Scientist: The target is prefoldin subunit beta from a Candidatus Bathyarchaeota archaeon: MKLLSSIEELPVETQHKLLRLQDLQERLKVITIRKSQYENELHEIQETIAELNNISDETPIYKSTGYVLVRVSRDKILNELNDKKDTLELHIKTLARQESVARAQIQELQKDLTTDLKFLSLSKSSGSR

The starting minibinder is: SSIELNPEEQEVADEAEERVKEDGDPDTIVDLLMDALDKMKKASEENDSAKFRKALIKVIVLLLYLVENSSSD

A model of the two together, with the target as the first chain:
Amino acid sequence: MKLLSSIEELPVETQHKLLRLQDLQERLKVITIRKSQYENELHEIQETIAELNNISDETPIYKSTGYVLVRVSRDKILNELNDKKDTLELHIKTLARQESVARAQIQELQKDLTTDLKFLSLSKSSGSR
Amino acid sequence: SSIELNPEEQEVADEAEERVKEDGDPDTIVDLLMDALDKMKKASEENDSAKFRKALIKVIVLLLYLVENSSSD
Repeated sequence: MKLLSSIEELPVETQHKLLRLQDLQERLKVITIRKSQYENELHEIQETIAELNNISDETPIYKSTGYVLVRVSRDKILNELNDKKDTLELHIKTLARQESVARAQIQELQKDLTTDLKFLSLSKSSGSR
Repeated sequence: SSIELNPEEQEVADEAEERVKEDGDPDTIVDLLMDALDKMKKASEENDSAKFRKALIKVIVLLLYLVENSSSD
């Protein structure tokens, strides 16, 4: 009995729940990876802002372009980093919301499946052993 | 675009099918289903998609066998 060709023998509602669980879990994985990437970038930016706030406006600051270093204004780079920080914080908040929703939907579907299985168990193994 | 199994996932499906064929008692199948659902929940909490998918495949196999046997009682 092949798994893919046999799944259609399940009740349509159960098929829908199983496929939706797989979809939600894949979405949750993507959300969590993306959130972690933003959190890491945010951490690096916060450390850089803290360091820049501990030096004078007169201290020369250089930004790497990969091949060369370019002198930049401390105030300009701080403004850019603070704007980036605010953007990252908003992205992380949105992803945390999406993560919470996905986890709640997964939990509800798993609860529904558990309930369905308990009904099947009662109808099949009534009188227990 | 649907559910396609890699070799490791196919092994999970084959093992579950062999287990059911050797001991197809409905009470045993329900116990195995409850265990697989618990593993699925734990995999989701760990955000481990590979482990989650393996547990889901096991649930599907066990459900197919349970439904087939319960309808022909």

Where do they meet?

Colleague: The binder's second and third helices cover a largely helical site, with hydrophobic target residues such as Leu3, Leu10, Leu18, Leu21 and Leu117 alongside polar Gln22, Gln25 and Arg103. All structures and outcomes here are model predictions, plausible but unverified.

Scientist: Binder Phe52 rests against target Leu21 and Gln25; Ser71 has no steady partner. Is predicted binding diminished with Phe52Trp and Ser71Arg?

Colleague: Yes, diminished. The model cannot place this candidate reliably, so the cause is unclear.

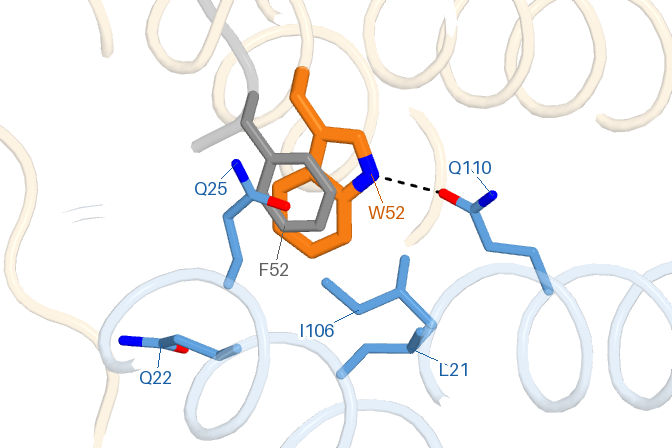
Phe52Trp near target Leu21, Gln25 and Gln110, with old side chains gray, new ones orange and target residues blue throughout. Each close-up shows one of several predicted models, with close polar atoms joined by dashes; only those that persist from model to model count as bonds in the text.

Scientist: What happens with Glu17Arg, Leu56Asn and Leu64Phe? Glu17 is away from the interface, Leu56 meets target Leu18 and Gln22, and Leu64 meets Ser6 and Leu10.

Colleague: Predicted binding gets weaker, with no dependable placement. Polar asparagine may suit Leu18 poorly, but no substitution is isolated.

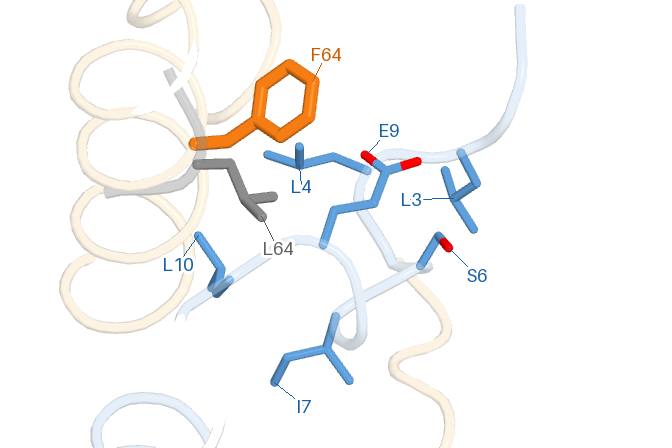
Leu64Phe near target Ser6 and Leu10.

Scientist: Binder Val59 grazes target Leu18, Asn69 grazes Lys124, and Ser70 lies against Lys124. What is the expected effect of Val59Ala, Asn69Ser and Ser70Met?

Colleague: They are expected to diminish binding. The arrangement is too uncertain to say why.

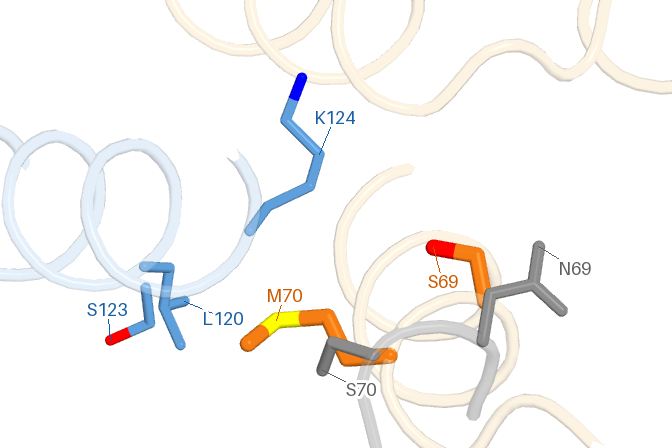
Ser70Met and Asn69Ser near target Ser123 and Lys124.

Scientist: Binder Met40 brushes target Leu21 and Gln110. Rank Met40Val against the starting design.

Colleague: The starting design is predicted to bind more strongly. The candidate has no trustworthy placement; short, branched valine may lack methionine's reach and suit the helix less.

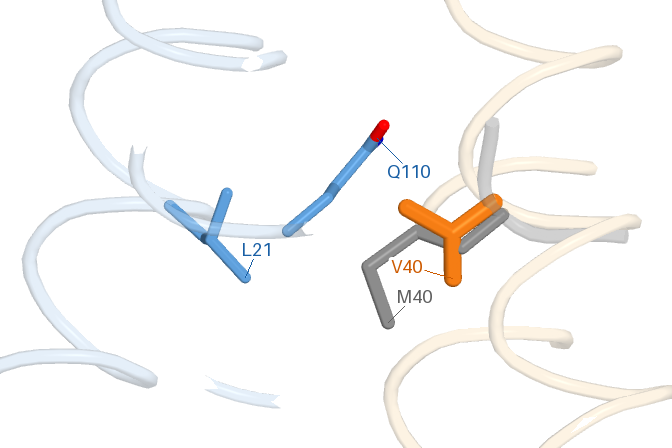
Met40Val near target Leu21 and Gln110.

Scientist: Summarise the consequence of Glu17Trp, Ser44Tyr and Leu64Thr. Of these, Ser44 hydrogen-bonds to target Gln25 and, through backbone, Arg103, while Leu64 covers Ser6 and Leu10.

Colleague: Reduced predicted binding, again without a settled arrangement. Tyrosine might crowd the site, or threonine cover Leu10 poorly. The starting design remains the current lead.

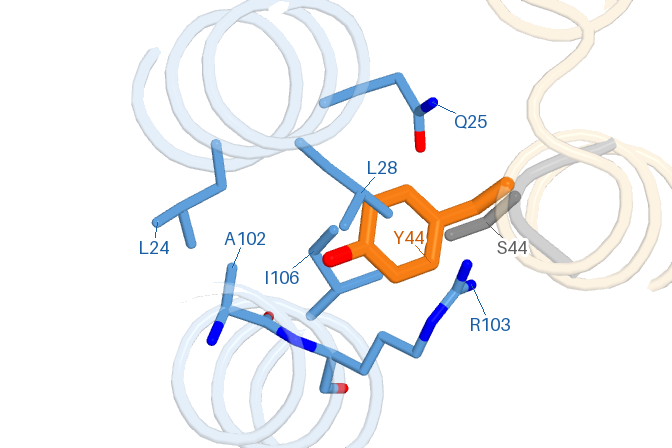
Ser44Tyr near target Gln25, Arg103 and Ile106, with the candidate overlaid on the earlier pose.

Scientist: Binder Ser49, on the third helix, touches target Lys29. Would Ser49Phe strengthen binding?

Colleague: No, predicted binding stays about the same. The ring also reaches target Leu28 and Thr32, but the extra contact brings no clear gain, so it isn't kept.

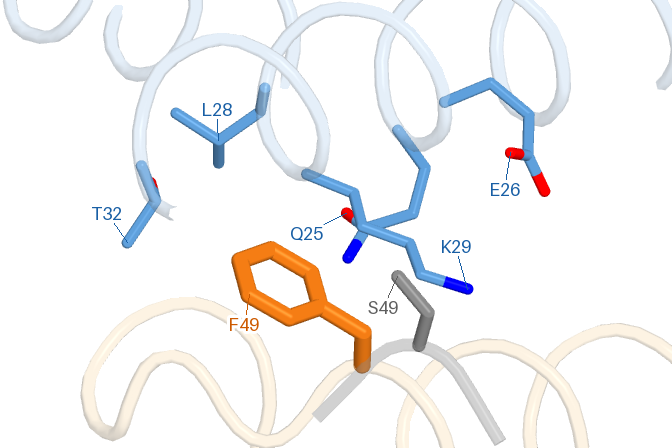
Ser49Phe near target Leu28, Lys29 and Thr32.

Scientist: Is binding diminished with Ser2Thr, Ile29Ala and Leu56Phe? Only Leu56 has steady contacts, with target Leu18 and Gln22.

Colleague: No, it is predicted to be enhanced, and this becomes the current lead. Phe56 keeps both partners, perhaps covering them more fully. Thr2 meets target Ser5, and Ala29 stays clear. The credit can't be divided.

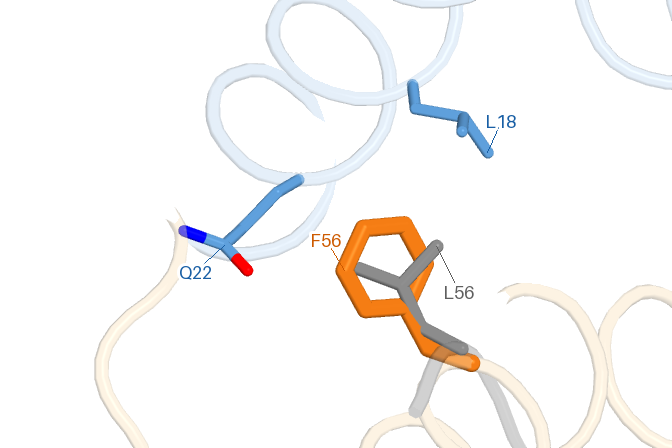
Leu56Phe against target Leu18 and Gln22.

Scientist: Binder Lys41 skims target Gln110, and Ser70 now lacks a steady partner. What happens with Lys41Glu and Ser70Lys?

Colleague: Predicted binding improves, so both are kept. Glu41 settles against Gln110, Lys70 meets target Ser125, and binder Asp38 gains a salt bridge to target Lys118. Removing a positive charge may make that region more welcoming to Lys118, though either substitution could be responsible.

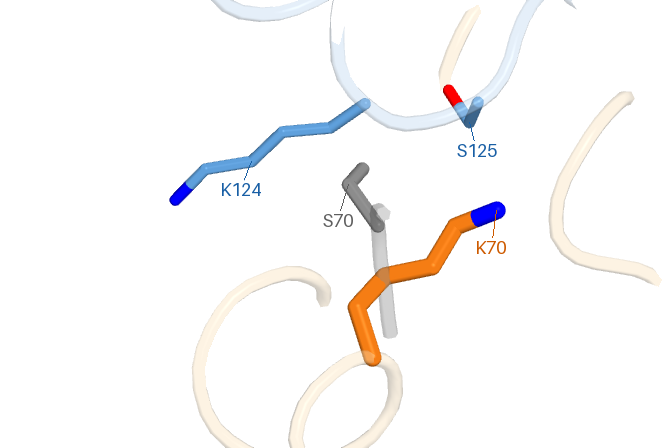
Ser70Lys near target Lys124 and Ser125.

Scientist: What should I expect from Leu5Val, Arg53Trp and Glu68Asp? Leu5 touches target Leu4, Arg53 hydrogen-bonds to Gln22, and Glu68 sits near the like-charged Glu9.

Colleague: They are expected to diminish binding greatly. The binder shifts: Trp53 spreads over target Leu18, Leu21, Gln22 and Gln25, Val5 meets Leu3, and Asp68 has no steady partner. Arginine's hydrogen bond and the Lys118 salt bridge disappear. The bulky ring may force that shift, but it isn't tested alone.

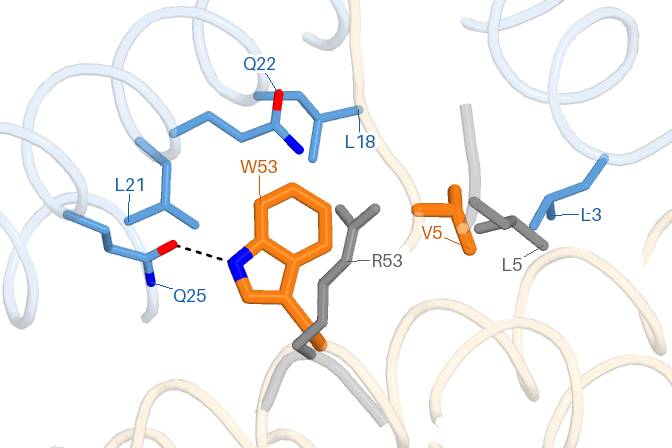
Arg53Trp and Leu5Val near target Leu3, Leu18 and Gln22, with the old binder overlaid on the new pose.

Scientist: Binder Phe52 now touches target Leu21, Gln25, Ile106 and Gln110. Rank Phe52Trp alone against the current lead.

Colleague: The candidate appears stronger in the model and takes over. Trp52 stays against Leu21 and Gln25 and hydrogen-bonds to Gln110, plausibly through the ring NH that phenylalanine lacks. Binder Asn47 also bonds to target Arg103, though the Lys118 salt bridge goes. Tryptophan's earlier showing involved Ser71Arg and a different background.

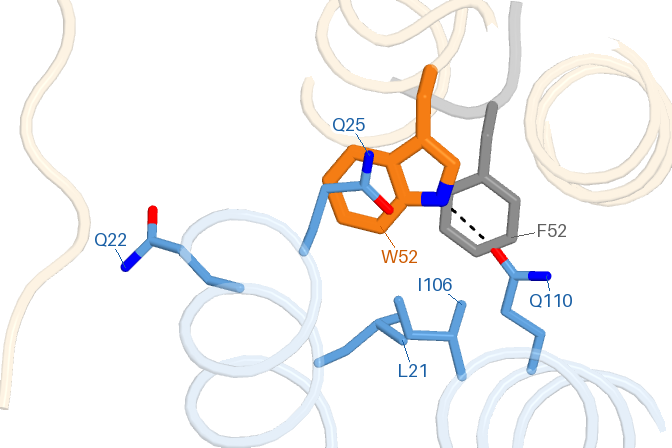
Phe52Trp among target Leu21, Gln25 and Gln110.

Scientist: Summarise the consequence of Arg53Glu, where the binder's arginine hydrogen-bonds to target Gln22.

Colleague: Reduced predicted binding. Glu53 forms a salt bridge with target Lys29, but sits near negative Glu26 and loses the Gln22 bond. Binder Phe56 and Ile60 also lose leucine contacts. Both replacements of Arg53 give up that bond, suggesting it helps seat the helix.

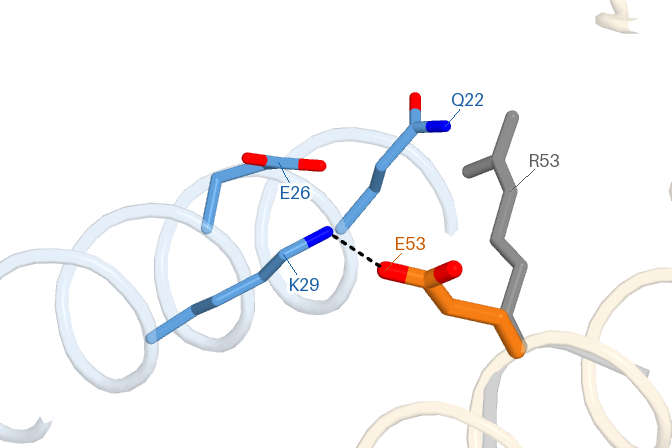
Arg53Glu near target Gln22, Glu26 and Lys29.

Scientist: Binder Leu5, in the opening loop, now just brushes target Leu3. Would Leu5Thr strengthen binding?

Colleague: No, predicted binding stays about the same. Thr5 only skims target Met1, Lys2 and Leu3, so little seems to depend on it. Leucine stays.

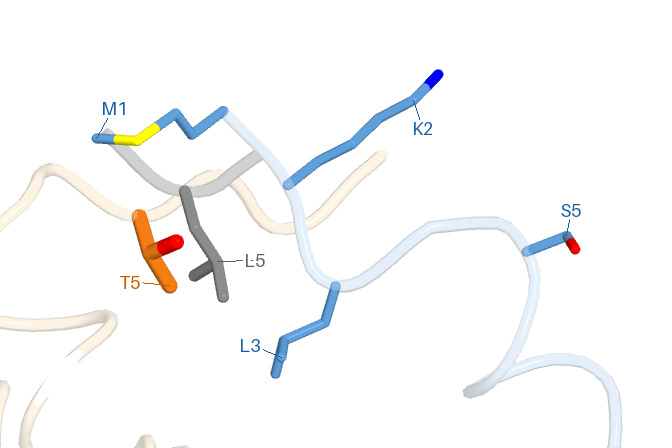
Leu5Thr near target Met1, Lys2 and Leu3.

Scientist: Is binding diminished with Ser44Leu, Ser49Phe and Glu68Arg? Ser44 now hydrogen-bonds to target Gln110, Ser49 grazes Gln25 and Lys29, and Glu68 has no steady contact.

Colleague: No, it is predicted to be enhanced, and all are kept. Leu44 nestles against target Arg103, Ile106 and Gln107, with a backbone hydrogen bond to Arg103. Phe49 covers Gln25, Leu28, Lys29 and Thr32. Arg68 hydrogen-bonds to Ser6 and forms a salt bridge with Glu9. Added burial and complementary charge could both help. Ser49Phe alone was neutral earlier, so its share is uncertain.

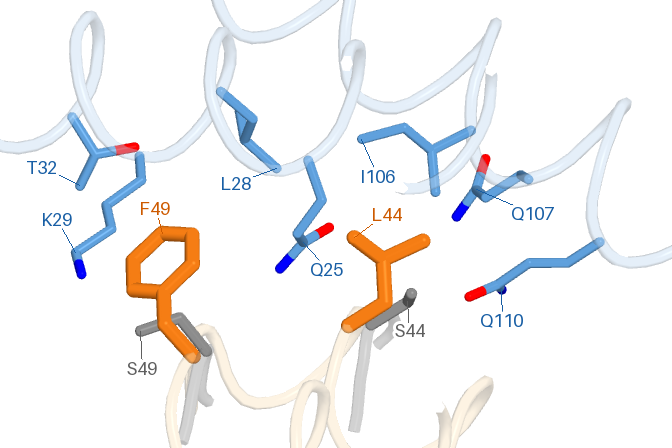
Ser44Leu and Ser49Phe near target Leu28, Thr32, Ile106 and Gln107.

Scientist: What happens with Leu5Thr, Gly24Pro and Pro26Ile? Leu5 rests on target Leu3; the others have no steady partners.

Colleague: Nothing really; predicted binding is roughly unchanged. Thr5 hydrogen-bonds to the backbone of target Lys2 and touches Leu4, while Pro24 and Ile26 stay clear. The loop seems merely to trade contacts, and the current lead stands.

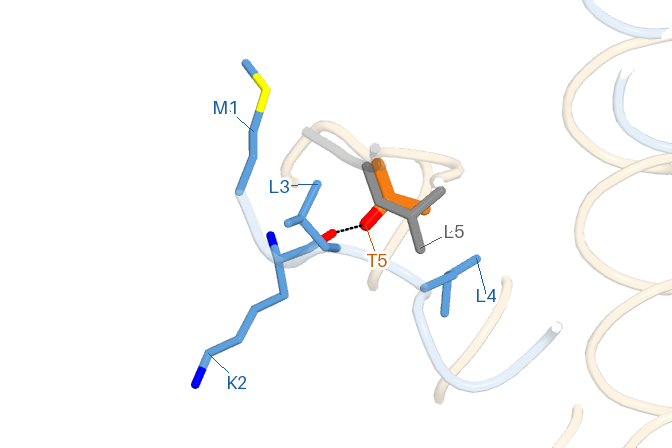
Leu5Thr near target Lys2, Leu3 and Leu4.

Scientist: Binder Leu64 covers target Ser6 and Leu10, and Leu66 has a backbone hydrogen bond to Lys124. What is expected of Leu64Ile and Leu66Val?

Colleague: They are expected to have no real effect, and neither is kept. Ile64 retains both partners, as suits a similar hydrophobic residue. Val66 loses the bond, which appears dispensable.

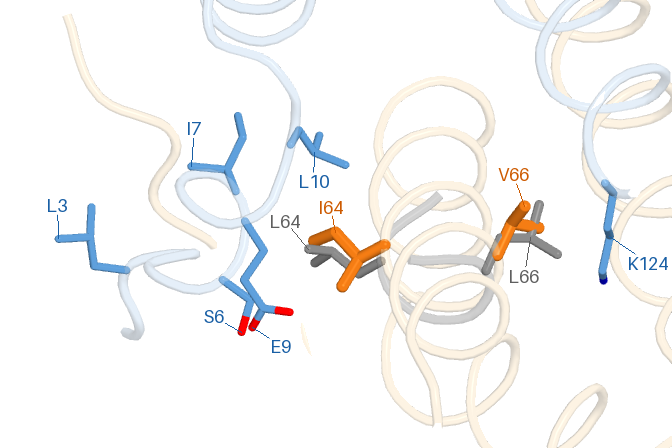
Leu64Ile and Leu66Val near target Ser6, Leu10 and Lys124.

Scientist: Binder Ser71, in the tail, grazes target Lys124. Rank Ser71Arg against the current lead.

Colleague: They look equivalent in the model, so serine stays. Arg71 finds no steady partner and probably faces solvent.

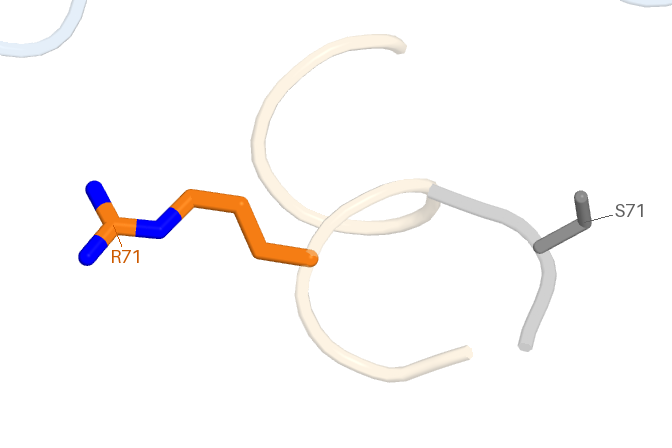
Ser71Arg, with the old binder overlaid on the new pose and no target residue close enough to draw.

Scientist: Summarise the consequence of Arg19Ile, Asn47Gly and Leu64Ile. Arg19 is away from the interface, Asn47 hydrogen-bonds to target Arg103, and Leu64 covers Ser6 and Leu10.

Colleague: Unaltered predicted binding, so none is kept. Ile19 stays clear, Gly47 only brushes Arg103, and Ile64 adds target Ile7. The asparagine's bond seems unnecessary, unless the changes offset each other.

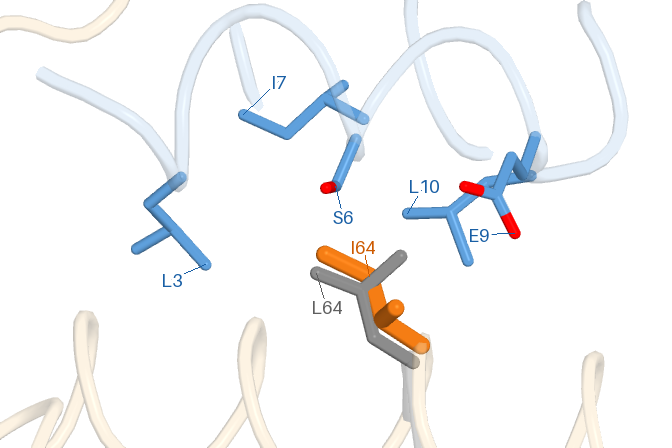
Leu64Ile near target Ser6, Ile7 and Leu10.

Scientist: Which design comes out best?

Colleague: The one carrying Ser2Thr, Ile29Ala, Lys41Glu, Ser44Leu, Ser49Phe, Phe52Trp, Leu56Phe, Glu68Arg and Ser70Lys. It has a confidently modelled interface and far better predicted binding than the start: STIELNPEEQEVADEAEERVKEDGDPDTAVDLLMDALDKMEKALEENDFAKWRKAFIKVIVLLLYLVRNKSSD

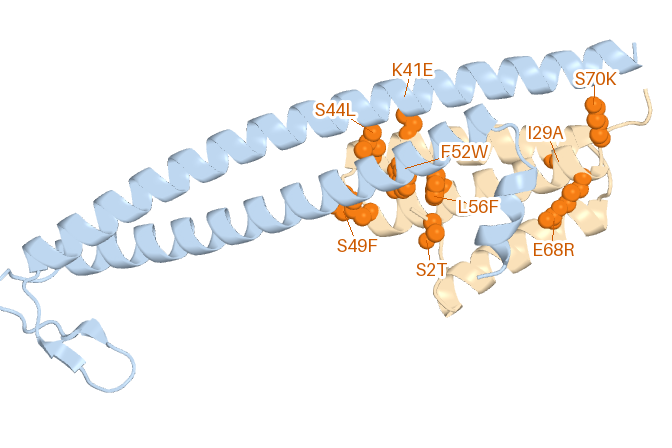
The final complex, with the target pale blue, the binder pale orange and side chains differing from the start as orange spheres.

Scientist: What does this target want from a binder?

Colleague: The predictions favor a broad hydrophobic face. Binder Leu33, Met34 and Leu37 cover target Leu117; Phe56 and Ile60 cover Leu18; and Leu63 and leucine or isoleucine at 64 cover Leu10. Around target Leu21 and Gln110, they favor long, flexible Met40 and Trp52, an aromatic that can donate a hydrogen bond. Arg53 suits target Gln22. Leu44 against target Ile106, Phe49 against Leu28 and Arg68 opposite Glu9 are supported as a group.

They argue against shortening Met40 to valine or putting an acid at 53 beside target Glu26. Less certainly, since other substitutions came along, they disfavor tryptophan at 53, tyrosine at 44, asparagine at 56, and phenylalanine or threonine at 64. Extra contact alone is no guarantee of better predicted binding.